# Substitutions in a minibinder against a HicA family toxin

The target was a type II toxin-antitoxin system HicA family toxin from Sphingobacterium.

Target sequence: MISFTQYNLDKIESLFNDLGYKVRYEKGNFKTGACVIQNSKVIVVNRFSNLEIKILSLIQLLKDFDLEKGQLDEKQHIFFKSLIKITV

Starting binder sequence: NNSDFTPSEDLQIDSFIYSNAALQAAENGDVEAQKNNLRAALDYALAAVEDLRISRSTLEEYRRLVDEAGGDGEEVRRILDEFRRELSQ

Co-folded model of the target and the binder:
């Protein structure tokens, strides 16, 4: 189980950045999601969601990702693997 | 930061945000919010239509169908699902 802290949210954001995604926080009544537009890969996070929802939503998105070999360094790869094992 | 996005990309992100808000409104049973958010999503998509694979006429058809649905939340949800499917290609 992961702690629902800002520190862990920051680590997950860094992981998405390393996967080629920009993370953008937006106000509104919507669910956090991933979109691909032209030359940009974007994760749009609902700013009003609490830390638990933010983190669990991002973990759920990671489960659908298809990693390239060598895309993540060893430390990030281990972190990724630990996240996708979490039941959402 | 959104400083890395073109105006067209910003419009496409806004369309995505409002289409997701429409889904959330549908889950909440709020048909009026569902329609308003879907209409906004369609307007943003139309503003960026030159960079989309979906045609202007198809987007305008979705707008017309949303207006014709009235208070029928299931019909609005069908239109929303179809729009989102078209955008995902």
């Amino acid at each position: 189980m992961i702690s629902f802290t800002q520190y862990n949210l920051d680590k997950i954001e860094s992981l998405f950045n390393d996967l080629g995604y920009k993370v953008r926080y937006e106000k509104g009544n919507f669910k956090t999601g991933a979109c691909v537009i032209q030359n940009s890969k974007v994760i749009v996070v609902n700013r009003f969601s609490n830390l638990e929802i933010k983190i669990l939503s991002l973990i759920q998105l990671l489960k659908d990702f298809d990693l390239e070999k060598g895309q993540l360094d060893e430390k990030q790869h281990i972190f990724f693997k630990s996240l996708i094992k979490i039941t959402v | 930061n959104n400083s890395d996005f073109t105006p067209s990309e910003d419009l496409q992100i806004d369309s995505f945000i409002y289409s997701n808000a429409a889904l959330q409104a549908a889950e909440n049973g709020d048909v009026e919010a569902q329609k308003n958010n879907l209409r906004a999503a369609l307007d943003y998509a139309l503003a960026a239509v030159e960079d989309l694979r979906i045609s202007r006429s198809t987007l305008e058809e979705y707008r017309r169908l949303v207006d014709e649905a009235g208070g029928d939340g299931e019909e609005v949800r069908r239109i929303l699902d179809e729009f989102r499917r078209e955008l995902s290609q």

All structures and binding changes described here were predicted by a computational model, not measured.

## E9Q

With E9Q in place, the target was predicted to be engaged about as well as by the starting design, which remained the parent sequence. In the binder's first helix, Gln9 lay against target Ile37 and hydrogen-bonded to target Ser40, just as Glu9 had, so the negative charge appeared dispensable.

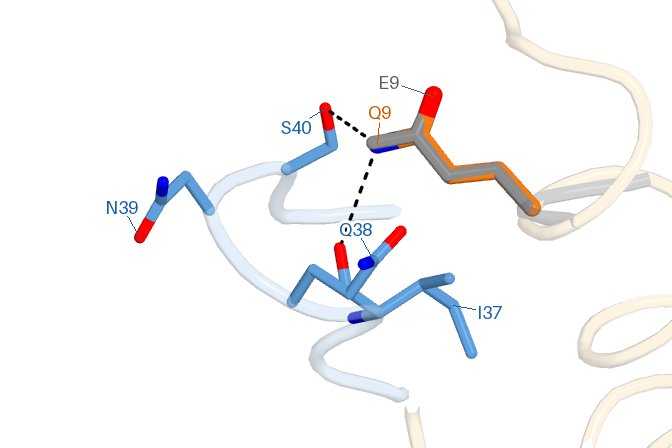
E9Q beside target Ile37 and Ser40, with the old side chain gray, the new one orange and target residues blue. Here and below, any dashes link polar atoms that lie close in one sampled model; the text goes by what most predictions agree on, which may be fewer bonds.

## F5E/D10I/N20E/Q24K

When F5E/D10I/N20E/Q24K was applied, predicted binding went down. The variant could not be placed reliably on the target. In the parent, Phe5 of the binder's N-terminal loop had covered target Lys22, Ser40 and Val42, and binder Asp10 had formed a salt bridge with target Arg24. Losing either the ring or the acid could have hurt, but no substitution was isolated.

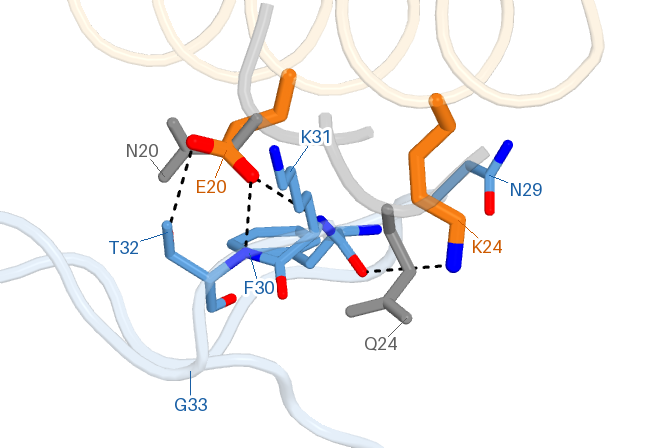
N20E and Q24K beside target Asn29, Phe30 and Lys31.

## N2S/S8R/F16A/A21G

N2S/S8R/F16A/A21G seemed to hurt modelled binding, and no trustworthy complex emerged. Binder Phe16 had rested on target strand residues Gly33, Ala34, Cys35 and Val44, a surface that alanine is too small to cover. That was a plausible cause, although glycine at binder position 21 may also have loosened the helix.

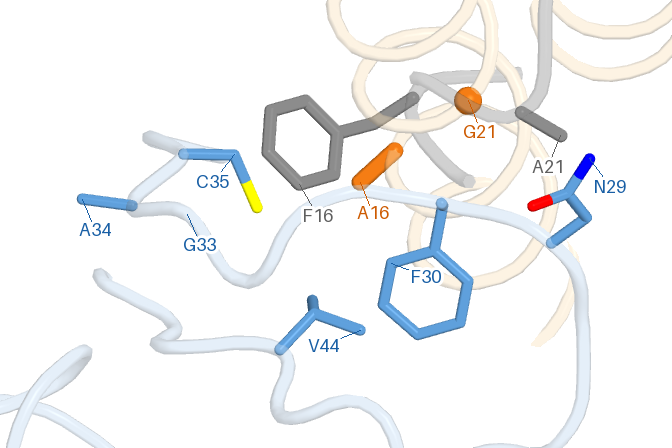
F16A and A21G with target Phe30, Gly33, Cys35 and Val44.

## F5V/S8E/E9L/I17K

The F5V/S8E/E9L/I17K variant was predicted to be a worse binder than the parent sequence, and its placement was uncertain. Binder Ile17 had nestled against target Glu26, Phe30 and Val44. Lysine there might pair with the glutamate, but would also bring a charge against hydrophobic side chains. Its effect could not be separated from those of the other substitutions.

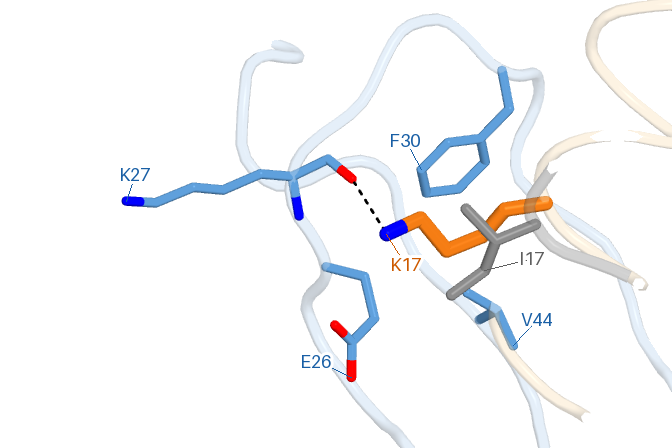
I17K with target Glu26, Phe30 and Val44.

## N20Q

The N20Q variant was a keeper: it was predicted to bind better and became the parent sequence. Like Asn20 before it, Gln20 in the binder's first helix leaned on target Phe30 and hydrogen-bonded to the backbone of target Lys31. The unchanged contacts did not explain the gain, though the extra methylene may have let the amide reach this loop more comfortably.

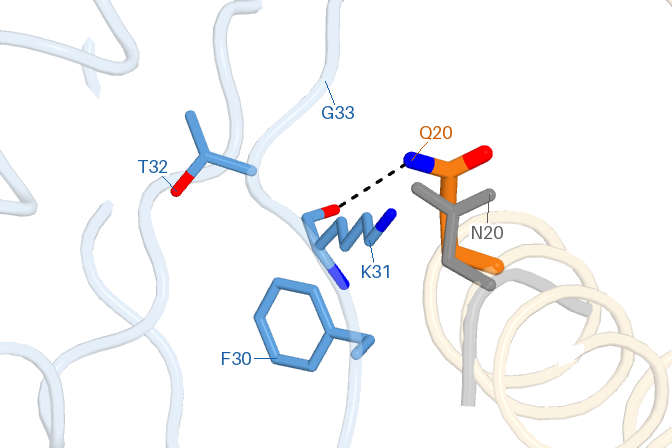
N20Q beside target Phe30 and Lys31.

## F16L

Carrying F16L, the binder was expected to be far weaker than the parent sequence. No convincing binding mode was found. Since this substitution came alone, it pointed directly to binder Phe16. The small target residues Gly33, Ala34 and Cys35 probably offered a shallow surface better matched by a flat ring than by branched leucine.

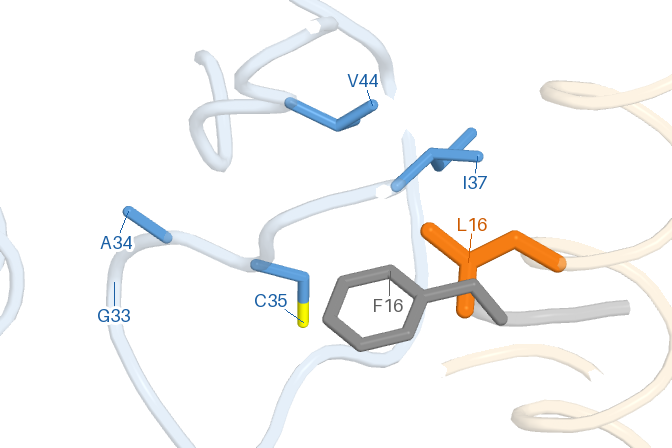
F16L with target Gly33, Ala34, Cys35 and Val44.

## E9M

With E9M in place, the target was engaged far better in the prediction, and the substitution was carried forward. Binder Met9 gave up the hydrogen bond to target Ser40 and lay along both Ile37 and Gln38. Nearby, binder Ile13 traded target Val42 for Glu26. A long, flexible, nonpolar side chain seemed worth more beside target Ile37 than the polar interaction it replaced.

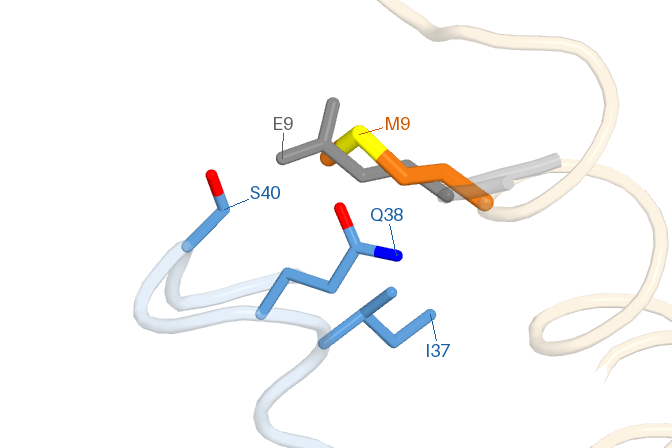
E9M with target Ile37, Gln38 and Ser40.

## F5Y

When F5Y was applied, computed binding fell. Binder Phe5 had touched target Lys22 and Val42, whereas Tyr5 found no consistent partner. The added hydroxyl may have been awkward to accommodate against that largely aliphatic patch.

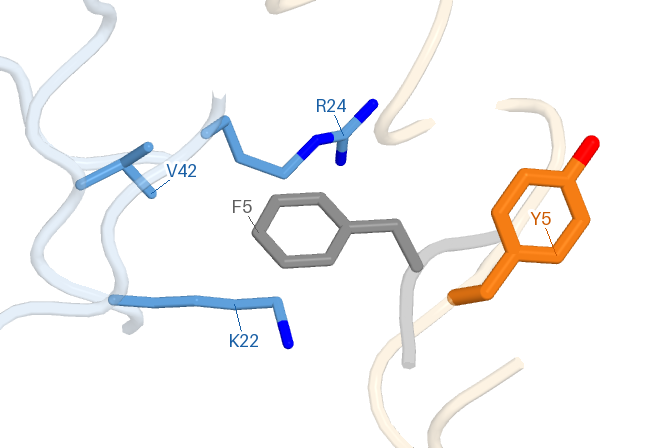
F5Y with target Lys22, Arg24 and Val42.

## D4T/D10E/I13L/D51G

D4T/D10E/I13L/D51G seemed to help predicted binding, and the whole set entered the parent sequence. Binder Glu10 preserved the salt bridge to target Arg24, while binder Leu13 kept target Glu26, Ile37 and Val44 but no longer touched Arg24. Thr4 in the binder's loop lost the salt bridge to target Lys22, and Gly51 in its second helix only grazed target Gln38, where Asp51 had rested. A better fit at positions 10 and 13 may have outweighed those losses, but the credit belonged to the group.

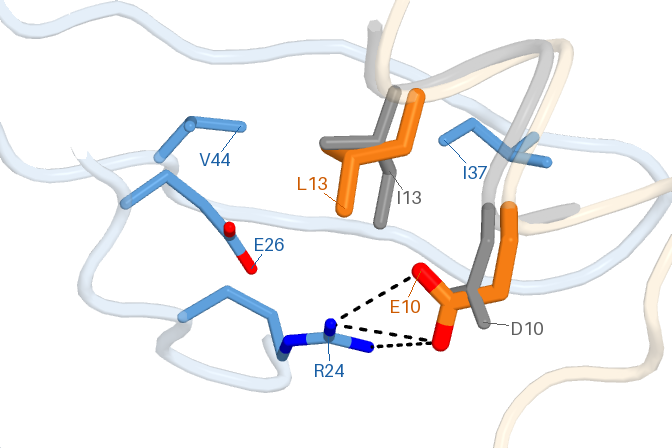
I13L and D10E with target Arg24, Glu26, Ile37 and Val44.

## E10G/L13I/F16Y/Q24R

The E10G/L13I/F16Y/Q24R variant was modelled as a far worse binder than the parent sequence, with no dependable position on the target. Glycine removed the acid that had paired with target Arg24, and tyrosine added a hydroxyl to the ring that had covered target Gly33 through Cys35. Either could have contributed, as could the other substitutions.

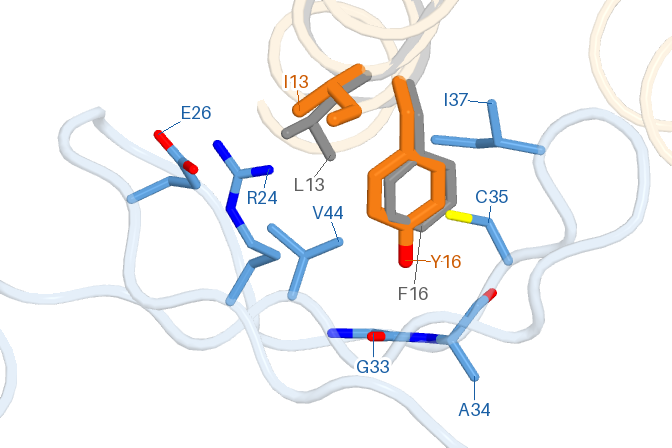
L13I and F16Y overlaid on the parent's pose, with target Glu26, Cys35, Ile37 and Val44.

## M9E/L13I/Q34M/G51D

The M9E/L13I/Q34M/G51D variant was one to drop, with far worse predicted binding. Binder Glu9 regained its hydrogen bond to target Ser40 but lost Gln38, and binder Ile13 touched target Arg24 and Ile37 while leaving Glu26 and Val44. Binder Asp51 returned to target Gln38, and binder Met34 stayed off the interface. The loss was consistent with undoing the earlier gains, and restoring the starting contacts did not compensate.

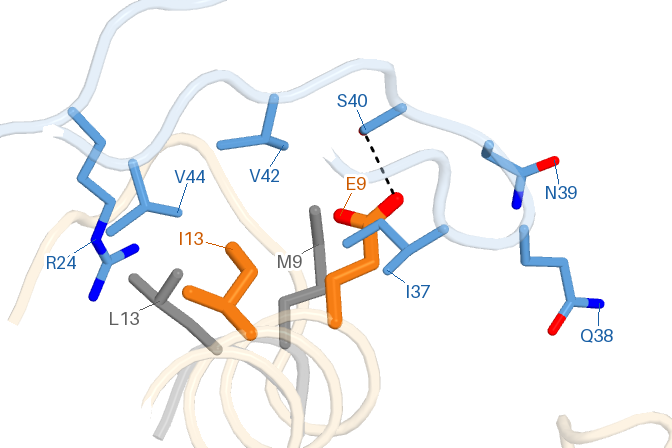
L13I and M9E with target Arg24, Ile37, Gln38, Ser40 and Val44.

## Q24K

Carrying Q24K, the binder was predicted to be about as strong as the parent sequence, which was retained. Binder Gln24 had touched target Lys31. Lys24 also lay against target Asn29 and Phe30 and hydrogen-bonded to Asn29. The added contacts brought no evident benefit, perhaps because interactions along this loop competed with water.

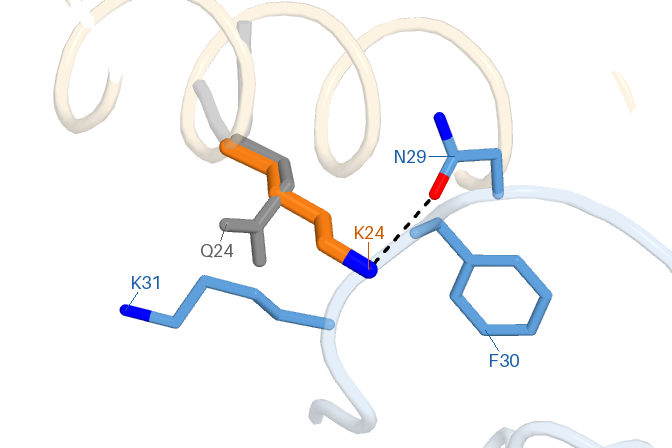
Q24K beside target Asn29, Phe30 and Lys31.

## L13E

With L13E in place, predicted engagement of the target was far worse, and the model could not settle on a complex. Binder Leu13 had sat against target Glu26, Ile37 and Val44. A carboxylate there would probably be both partly buried by the hydrophobic residues and repelled by the glutamate.

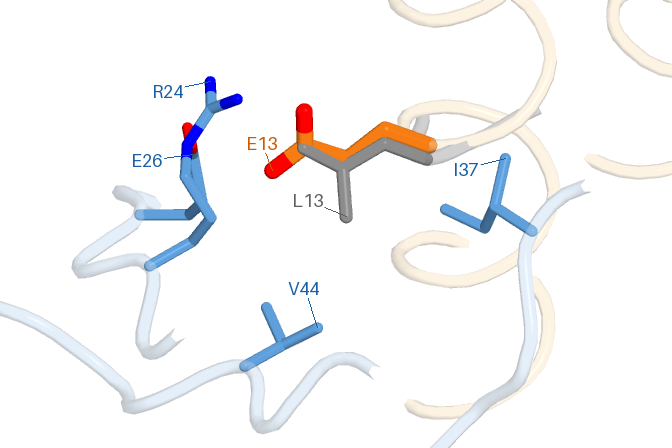
L13E overlaid on the parent's pose, with target Glu26, Ile37 and Val44.

## S8G/F16R/I17L/E27W

When S8G/F16R/I17L/E27W was applied, modelled binding dropped steeply, leaving no reliable structure to inspect. Arginine replaced the binder's Phe16 ring with a flexible, charged chain, and tryptophan removed the salt bridge from binder Glu27 to target Lys31. The earlier sensitivity of position 16 made F16R a likely contributor, although it was not tested alone.

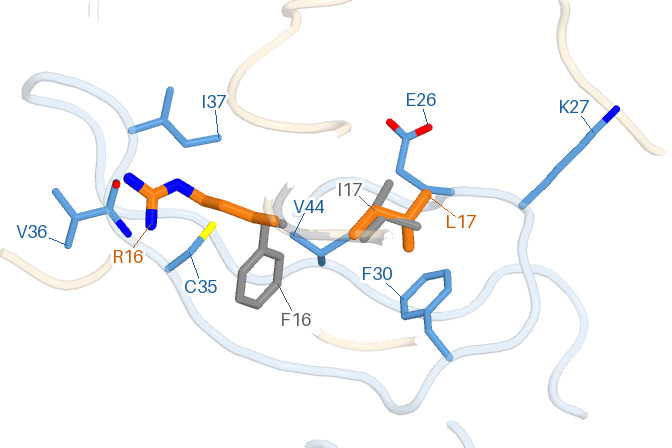
I17L and F16R overlaid on the parent's pose, with target Glu26, Phe30, Cys35 and Val44.

## F16L in the updated parent sequence

F16L seemed to hurt predicted binding severely in this background too. Binder Leu16 touched target Ile37 and abandoned Gly33, Ala34, Cys35 and Val44. Along the helix, binder Ile17 lost target Val44, and binder Gln20 lost its hydrogen bond to the target Lys31 backbone. The ring therefore appeared to seat its neighbours as well as itself.

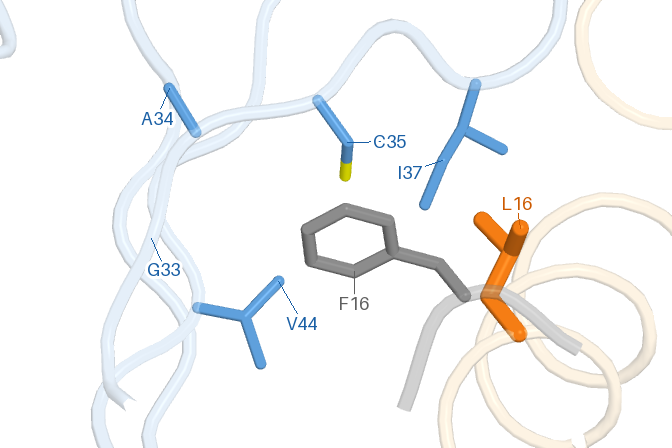
F16L with target Gly33, Cys35, Ile37 and Val44.

## M9N

The M9N variant was computed to be a worse binder than the parent sequence. Binder Asn9 still reached target Ile37 but no longer Gln38. Shorter and more polar than methionine, it probably covered this patch less well, in line with the apparent preference for methionine over glutamate.

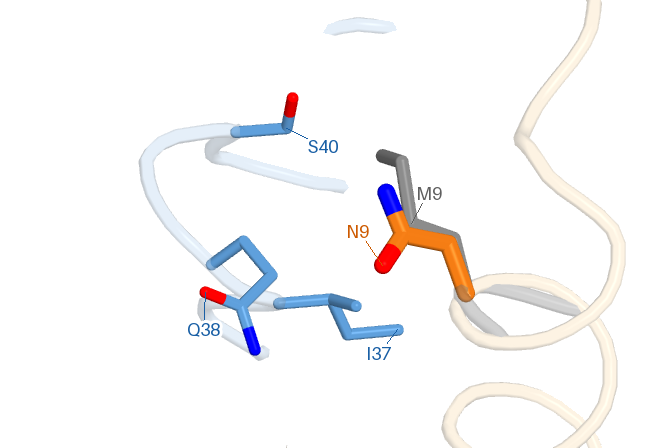
M9N with target Ile37, Gln38 and Ser40.

## Q24E/A47S/G71D/E74D

The Q24E/A47S/G71D/E74D variant brought no clear gain or loss in predicted binding and was not carried forward. Binder Glu24 stayed against target Lys31 and added a salt bridge to it, while the other substituted residues made no lasting contact with the target. Position 24 thus seemed to tolerate either charge.

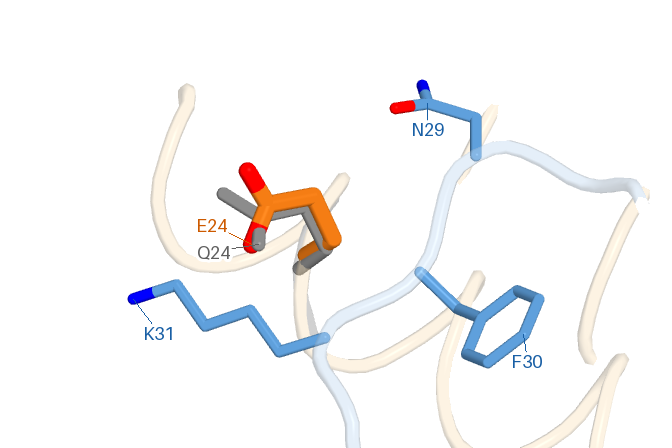
Q24E beside target Asn29, Phe30 and Lys31.

## A21Y

Carrying A21Y, the binder was expected to be much weaker than the parent sequence. Binder Ala21 had only brushed target Asn29 and Phe30. Tyr21 pressed on both and hydrogen-bonded to the Asn29 backbone, but binder Gln20 lost its contact with target Phe30. The bulky ring may have disturbed the fit between helix and loop despite making contacts of its own.

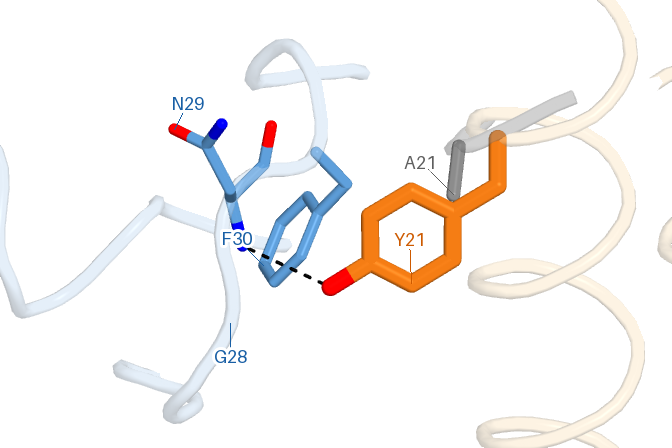
A21Y beside target Gly28, Asn29 and Phe30.

## F5D

With F5D in place, the target was predicted to be engaged less well than by the parent sequence. Binder Asp5 exchanged the ring's contact with target Val42 for a salt bridge to target Arg24. Meanwhile, binder Glu10 lost its own bridge to that arginine and binder Met9 came off target Ile37. The new ion pair apparently just replaced an existing one, at the expense of hydrophobic contact.

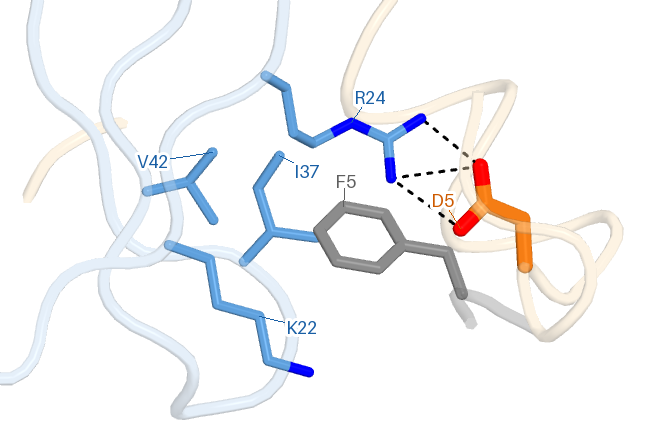
F5D with target Arg24, Ile37 and Val42.

## The D4T/E9M/D10E/I13L/N20Q/D51G design

The best design overall combined N20Q, E9M and D4T/D10E/I13L/D51G. It had a confidently modelled interface and was predicted to bind far better than the starting design.

Final binder sequence: NNSTFTPSMELQLDSFIYSQAALQAAENGDVEAQKNNLRAALDYALAAVEGLRISRSTLEEYRRLVDEAGGDGEEVRRILDEFRRELSQ

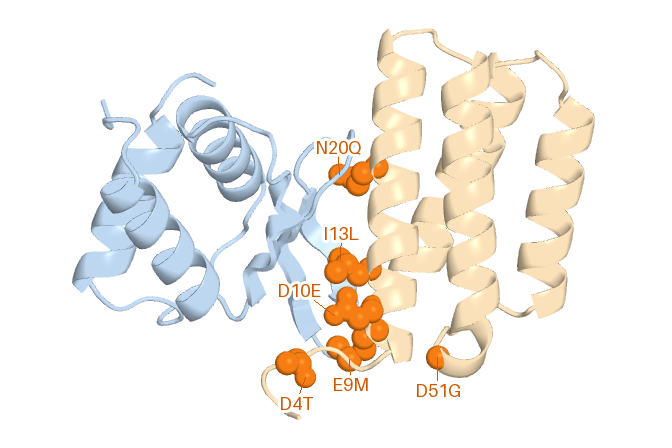
The whole final complex, with the target pale blue, the binder pale orange and side chains that differ from the start as orange spheres.

The predictions favored a binder helix that laid a hydrophobic face across the target's strands. Binder Phe16, over target Gly33, Ala34, Cys35 and Val44, was the clearest requirement, since every variant that replaced it fared worse. Around it, the preferred binder had a long, nonpolar Met9 against target Ile37 and Gln38, and aliphatic Leu13 and Ile17 against target Glu26 and Val44. In the binder's loop, Phe5 on target Val42 was favored over tyrosine or aspartate.

Polar interactions flanked this face: an acid at binder position 10 paired with target Arg24, glutamine at 20 reached the target Lys31 backbone, and binder Glu27 paired with that lysine's side chain. Binder position 24 accepted glutamine, lysine or glutamate. The predictions argued against an acid at 13, glutamate or asparagine at 9 and a bulky ring at 21, and against adding hydrogen bonds or salt bridges at the cost of existing hydrophobic packing.